The target is a putative acetyltransferase from Fructilactobacillus fructivorans.

Target sequence: MADDEITIRAANSKDAAPLIKLMKQLSKESKNFTTDVQVDQLTAETEAQAIDAVNATGTNLIMVAVAGTKLIGVLSISQVAPTVGELGVAILSDYQDMGLGTYLIQEAIDWIANFSQLDELTLSVLKTNQGAFRLYKKLGFVVTGQDDHVIEMKMNIKKG

Starting nanobody (numbered sequentially, not by an antibody scheme): QVQLVESGGGLVQAGGSLRLSCAASGATFSVISVTWFRQAPGKEREFVAAVTRRFFLITYLPSVKGRFTISRDNAKNTVYLQMSSLKPEDTAVYYCGGSPLFVLGDEEGIDYWGQGTQVTVSS

This is the structural model for those sequences.
């Protein structure tokens, strides 16, 4: 029986403290998530303002996956060129292998197609993160480059 | 090859404001996080502020919180440090540093450094 319904939605400023908690847990769990050096100095006030700034852009997006009252995953779209966004996704290990990454990315693609001027997504994935790489390939991302540690990929987005 | 260029430094009276820019060029700007550091004469370089590209995480040195604001304009490949209510103790050379997508660097994690821009705050 599922005690927690998982929902996917855009972040708002009230998610700041839960998001910091999620980022701290992700830092502890995964070699594929390596932003730990400054997590202890994050504050809800600063991150609430950052989320509001993202929402004001019309091109950038933060989405969260929520189980009950707990944030369990996060997706970001950051504009890196006039019509190109960079995708980031991270999910707590206990909630992986449930298709959640696919759902988050599909919702983000739909959002771009209907509400954003972006028409291309790019991303970087660690070579050691084969699970994420396979997911991106299945979703239609194609390899555009790589270095010693990272594979770069892209996907064109049809507008709706 | 990422190149970082700081600008916007100068001489300002206490209580004044400056906006520093860190402009990036090269193929990898989209995959780096940017951190501002500063170094006063005779002191070690210290962290000032950072902003990630992914998930929009922002952090500040406590002594500048509320006075400095970091922001990121991805379309222009530029990170800004808006400094207000400046004090003489903010006098330093300000550096921007870039680190790989997966690490918000302290100084040891910084792969790309700018040349620095001088900020001088007179009393």
């Amino acid at each position: 029986m599922a005690d927690d319904e998982i929902t996917i939605r855009a972040a708002n400023s009230k998610d700041a403290a839960p998001l910091i908690k999620l980022m701290k847990q992700l830092s502890k769990e995964s070699k594929n998530f390596t932003t730990d050096v400054q997590v202890d100095q994050l504050t809800a006030e600063t991150e609430a303002q950052a989320i509001d700034a993202v929402n004001a852009t019309g091109t950038n997006l933060i989405m969260v996956a929520v189980a009950g009252t707990k944030l369990i995953g996060v997706l970001s779209i950051s504009q890196v060129a006039p019509t190109v966004g960079e995708l980031g996704v991270a999910i707590l290990s206990d909630y992986q292998d449930m298709g959640l990454g696919t759902y988050l990315i599909q919702e983000a693609i739909d959002w771009i197609a209907n509400f954003s001027q972006l028409d291309e997504l790019t991303l970087s994935v660690l070579k050691t993160n084969q699970g994420a790489f396979r997911l991106y390939k299945k979703l239609g991302f194609v390899v555009t480059g790589q270095d010693d540690h990272v594979i770069e990929m892209k996907m064109n987005i049809k507008k709706g | 090859q990422v190149q970082l260029v700081e600008s916007g430094g100068g001489l300002v009276q206490a209580g004044g404001s400056l906006r520093l820019s860190c402009a990036a060029s090269g193929a990898t700007f989209s995959v780096i996080s940017v951190t501002w550091f500063r170094q006063a004469p005779g002191k070690e370089r210290e962290f000032v502020a950072a902003v990630t590209r992914r998930f929009f995480l922002i952090t500040y040195l406590p002594s500048v919180k509320g006075r400095f604001t970091i922001s990121r304009d991805n379309a222009k490949n530029t990170v800004y440090l808006q400094m207000s209510s400046l004090k003489p103790e903010d006098t330093a050379v300000y550096y921007c540093g870039g680190s790989p997508l997966f690490v918000l660097g302290d100084e040891e994690g910084i792969d790309y450094w700018g040349q620095g821009t001088q900020v001088t705050v007179s009393s």

All structures and binding effects described here are computed predictions rather than measurements.

## Thr59Leu

Binder Thr59, in CDR2, rests against target Gln41 and Leu42. The Thr59Leu form is predicted to perform worse against the target than the starting design, which remains the current lead. The variant has no reliable pose, but the larger leucine may crowd this target loop.

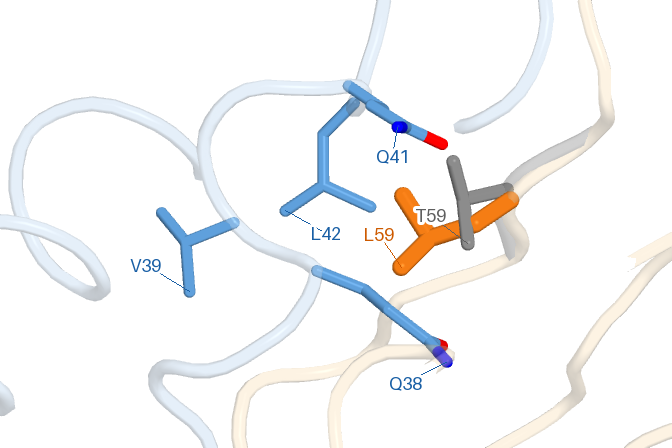
Thr59Leu overlaid on the earlier pose near target Gln41 and Leu42, with the old side chain gray, the new one orange and target residues blue. Throughout, dashed lines are the polar contacts of just the one model drawn; only those that persist from model to model count as bonds in the text.

## Arg53Lys

In CDR2, Arg53 forms a salt bridge with target Glu86, touches Val80 and hydrogen-bonds through its backbone to Ser78. With Arg53Lys, the predicted hold on the target loosens greatly, and the mutation is dropped. No dependable pose emerges. Lysine keeps the charge, so arginine's reach and broad guanidinium group probably matter.

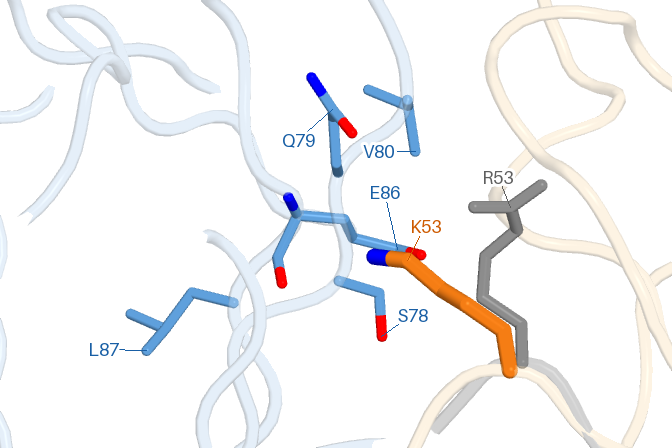
Arg53Lys overlaid on the earlier pose, with target Ser78, Val80 and Glu86.

## Ser30Ile

Ser30, in CDR1, has no persistent contact with the target. If the binder takes on Ser30Ile, its engagement will likely be preserved, and the current lead stands. The isoleucine only grazes target Asp147 and Val150, apparently burying too little surface to help. Binder Phe102 meanwhile trades target Thr34 and Leu126 for Phe33.

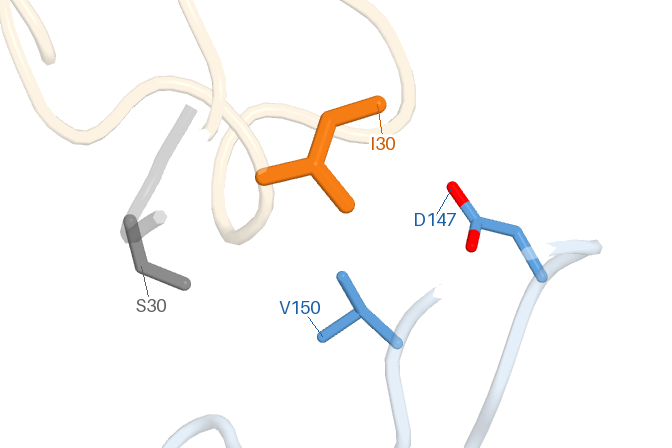
Ser30Ile near target Asp147 and Val150, with the old binder overlaid on the new pose.

## Thr59Gly

This mutation removes the CDR2 side chain that lies against target Gln41 and Leu42. Thr59Gly is predicted to help binding, and the variant becomes the current lead.

Glycine scarcely contacts those residues, and the pose shifts. Binder Ala27 now meets target Asp147, while binder Phe29 touches Gln146 and makes a backbone hydrogen bond to Ser124. Binder Phe102 leaves target Thr34 and Leu126. Together with the leucine result, this suggests that less bulk at position 59 lets the nanobody settle with CDR1 against the target.

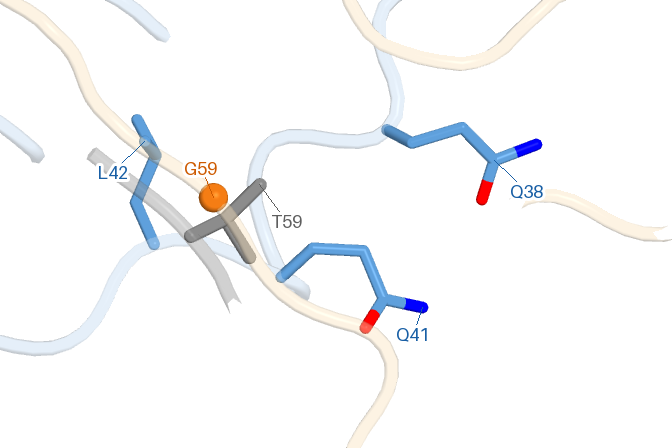
Thr59Gly beside target Gln38, Gln41 and Leu42.

## Phe55Ser

Phe55, in CDR2, nestles among target Met23, Val74, Leu75, Ser76, Gly88, Val89 and Ala90, with a backbone hydrogen bond to Ser76. Following Phe55Ser, the modelled complex is far less stable, and phenylalanine stays. The variant cannot be placed with confidence. A small polar serine would presumably leave this largely hydrophobic pocket unfilled.

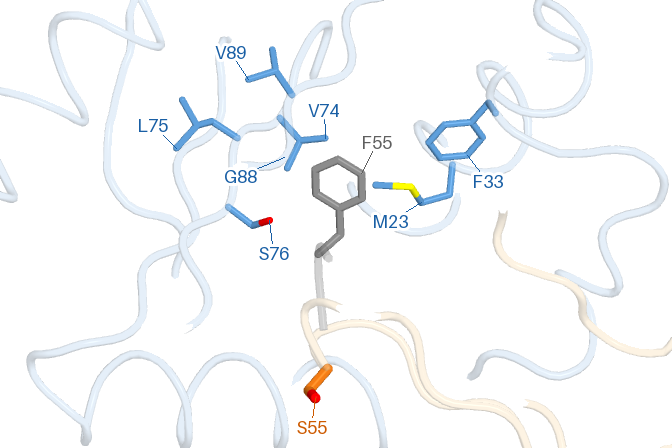
Phe55Ser overlaid on the earlier pose, with target Met23, Phe33, Val74, Ser76 and Val89.

## Arg54Tyr

Arg54, also in CDR2, forms a salt bridge with target Glu86, lies on Gly88 and hydrogen-bonds to the backbone of Ser124. The Arg54Tyr form is predicted to perform far worse than the current lead and is discarded. Its pose is uncertain, but a rigid, neutral ring seems a poor substitute for a flexible cation beside an acidic residue.

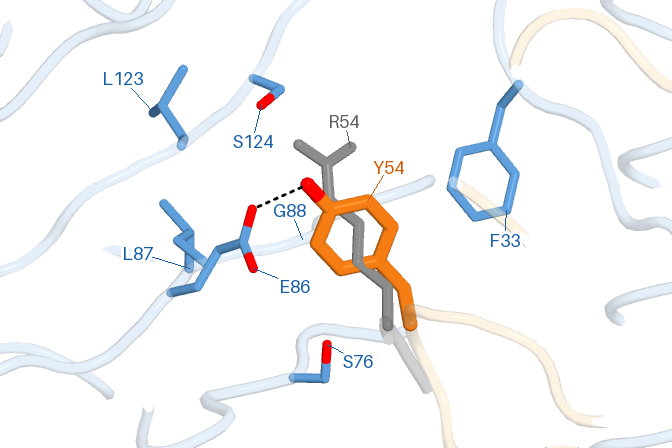
Arg54Tyr with target Glu86, Gly88 and Ser124.

## Phe55Leu

Leucine replaces the CDR2 ring that sits between target Met23 and the strands carrying Val74 and Val89. With Phe55Leu, the computed hold on the target loosens sharply, and the current lead is kept. As with serine, no trustworthy pose results. Hydrophobicity alone appears insufficient, and the pocket probably needs the size and flat shape of the ring.

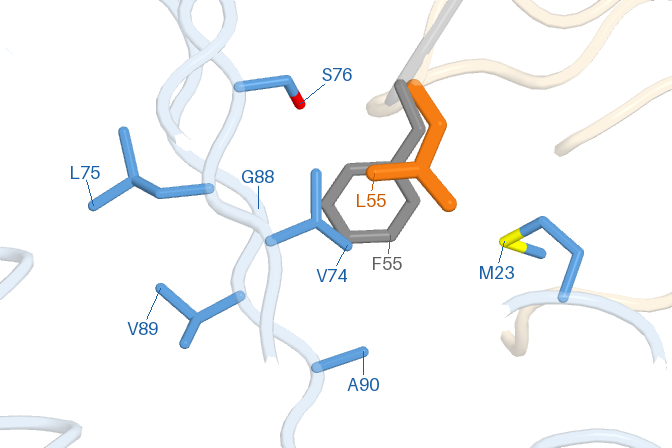
Phe55Leu overlapping the site of target Met23, Val74, Ser76, Gly88 and Val89.

## Phe102Asn

In the current lead, CDR3 residue Phe102 leans on target Phe33. If the binder takes on Phe102Asn, its engagement will likely be enhanced, so this variant becomes the current lead.

Asn102 makes a backbone hydrogen bond to target Thr34, and binder Asp111 reaches target His149. Binder Ala27 loses target Asp147, Arg53 loses its hydrogen bond to Ser78, and Arg54 loses its salt bridge to Glu86. The smaller polar residue may let CDR3 fit the target loop better, although these mixed changes do not fully explain the gain.

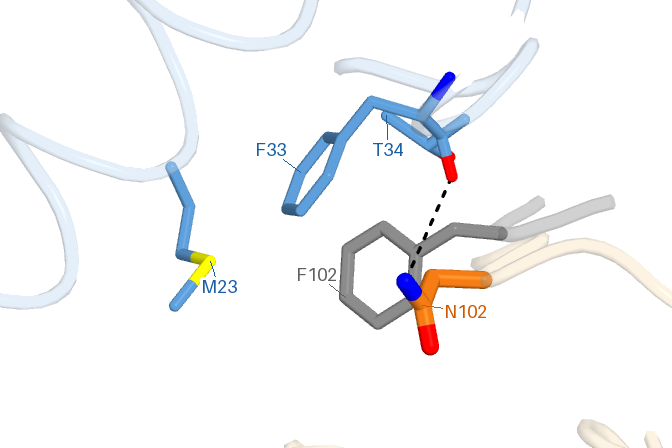
Phe102Asn with target Met23, Phe33 and Thr34.

## Asp111Asn

Asp111, in CDR3, lies against target His149. Asp111Asn is predicted neither to help nor to hurt binding, and it is not carried forward. Asparagine keeps the contact and adds a hydrogen bond to the histidine, which suggests that the negative charge is dispensable and the added bond worth little.

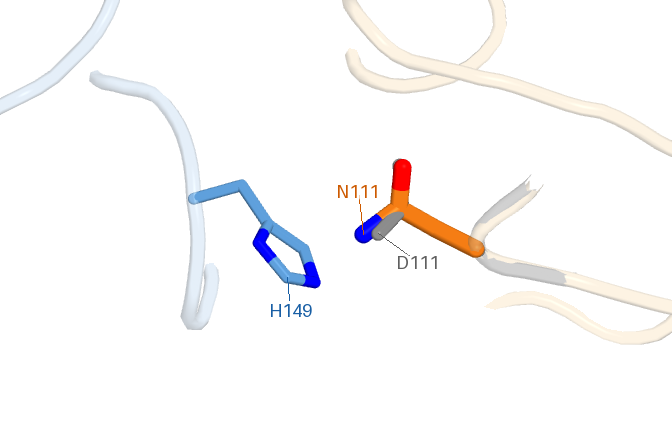
Asp111Asn beside target His149.

## Phe56Trp

Phe56, in CDR2, covers target Val54, Asn60, Ile62, Ser76, Ile77 and Ser78. Following Phe56Trp, the complex is computed to be much less stable, and the mutation is rejected.

Tryptophan hydrogen-bonds to target Ser78 but no longer touches Ser76 or Ile77, and binder Asn74 loses its own hydrogen bond to Ser78. The larger ring probably cannot seat as closely, and the new bond merely replaces an old one.

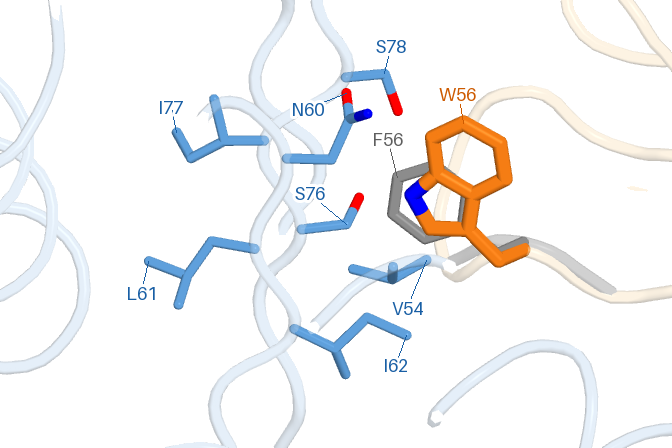
Phe56Trp with target Val54, Asn60, Ile62, Ser76, Ile77 and Ser78.

## Ile32Asn

Ile32, in CDR1, only brushes target Glu86 and Ser124. The Ile32Asn form is predicted to perform better than the current lead and takes its place.

Asn32 has no lasting target contact, so the benefit appears indirect. Binder Arg53 regains its backbone hydrogen bond to target Ser78. Binder Arg54 packs against target Glu86 and restores that salt bridge, giving up its bond to the Ser124 backbone. Removing a branched hydrophobic group near the glutamate may let the arginines settle more favorably.

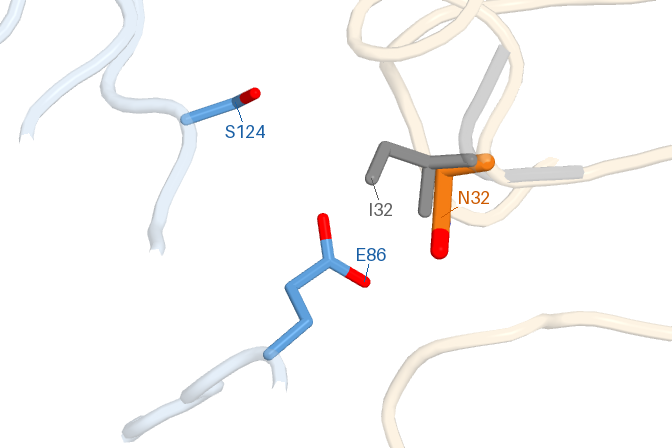
Ile32Asn near target Glu86 and Ser124.

## Leu104Phe

Leu104, in CDR3, contacts target Val37 and Leu42. With Leu104Phe, the predicted hold on the target is essentially unchanged, and leucine is retained. The ring keeps both contacts, and the backbones of binder Phe104 and Asp106 hydrogen-bond to target Asp36. The patch seems to accept extra bulk without rewarding it.

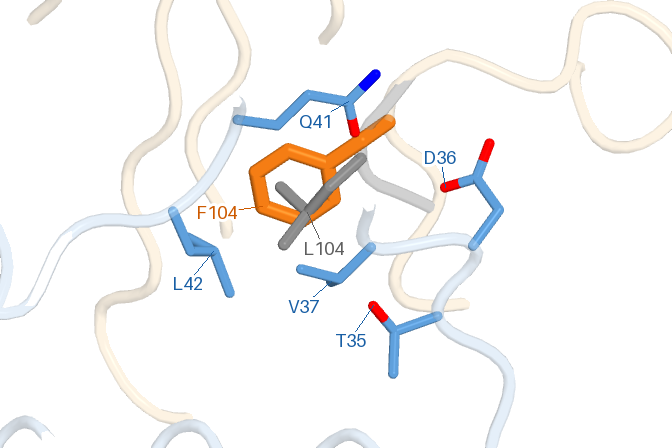
Leu104Phe with target Asp36, Val37 and Leu42.

## Phe56Asn

Asparagine replaces the CDR2 ring that spans target Val54, Asn60, Ile62 and Ser76 to Ser78. If the binder takes on Phe56Asn, its engagement will likely be severely impaired, so the current lead stands. No credible pose is found. With both a small polar residue and a larger aromatic one faring poorly, the site appears to need a nonpolar group of about phenylalanine's size.

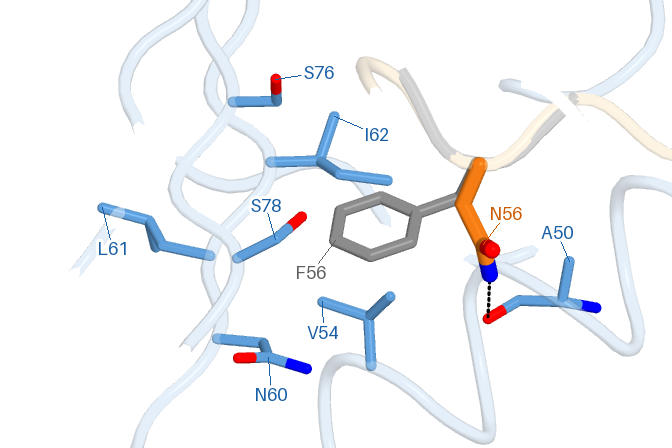
Phe56Asn with target Val54, Asn60, Ile62, Ser76 and Ser78.

## Leu101Lys

Leu101, in CDR3, touches target Asn32 and Leu126. Leu101Lys has no appreciable effect on predicted binding and is not adopted. Lysine keeps target Leu126 and exchanges Asn32 for Thr34. Its aliphatic stem can plausibly stand in for leucine while the charge stays in solvent.

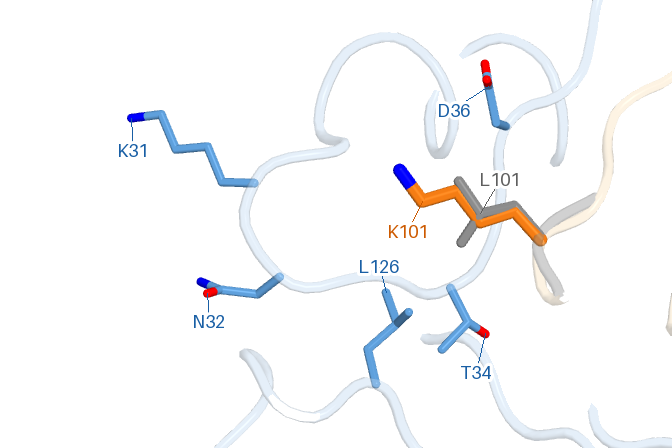
Leu101Lys with target Asn32, Thr34 and Leu126.

## Leu104Ile

This mutation moves the branch point of the CDR3 side chain resting on target Val37 and Leu42. Following Leu104Ile, the modelled complex is about equally stable, and the current lead is kept. Isoleucine retains target Leu42 and swaps Val37 for Gln41. As with phenylalanine, the exact hydrophobic shape seems to matter little here.

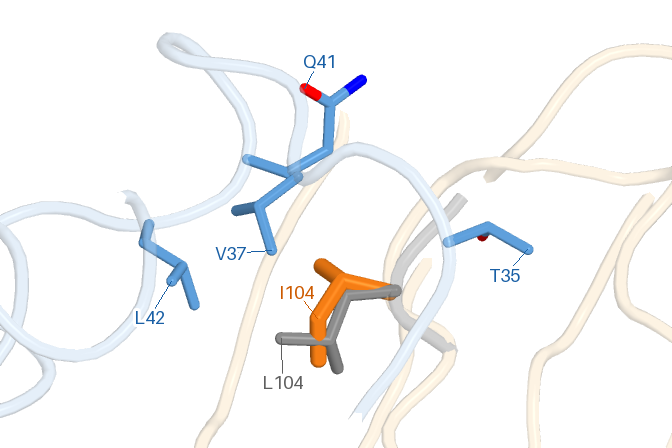
Leu104Ile with target Val37, Gln41 and Leu42.

## Final design and target preferences

The best design combines Thr59Gly, Phe102Asn and Ile32Asn. It has a confidently modelled interface and is predicted to bind far better than the starting nanobody.

Final sequence: QVQLVESGGGLVQAGGSLRLSCAASGATFSVNSVTWFRQAPGKEREFVAAVTRRFFLIGYLPSVKGRFTISRDNAKNTVYLQMSSLKPEDTAVYYCGGSPLNVLGDEEGIDYWGQGTQVTVSS

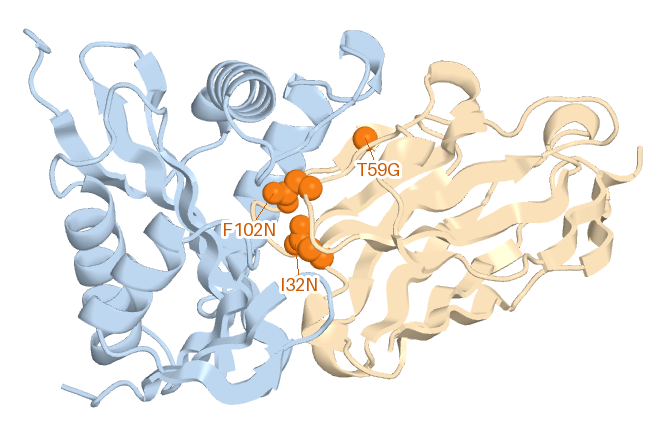
The final complex, with the target pale blue, the binder pale orange and side chains that differ from the start as orange spheres.

The predictions favor an interface carried by binder residues 53 to 56 in CDR2. Arginines at 53 and 54 pair with target Glu86. Phenylalanine at 55 fills the pocket around target Met23, Val74 and Val89, and another at 56 covers target Val54, Ile62 and the Ser76 to Ser78 strand. Every substitution tried in this core is strongly disfavored, including the conservative Arg53Lys, Phe55Leu and Phe56Trp, so changes of size or shape here are best avoided.

Around the core, the predictions favor less bulk: glycine at binder position 59, where leucine is disfavored, and asparagine in place of the hydrophobic residues at 32 and 102. Binder positions 30, 101, 104 and 111 tolerate the changes tried, but an extra hydrogen bond or more nonpolar surface there brings no predicted gain.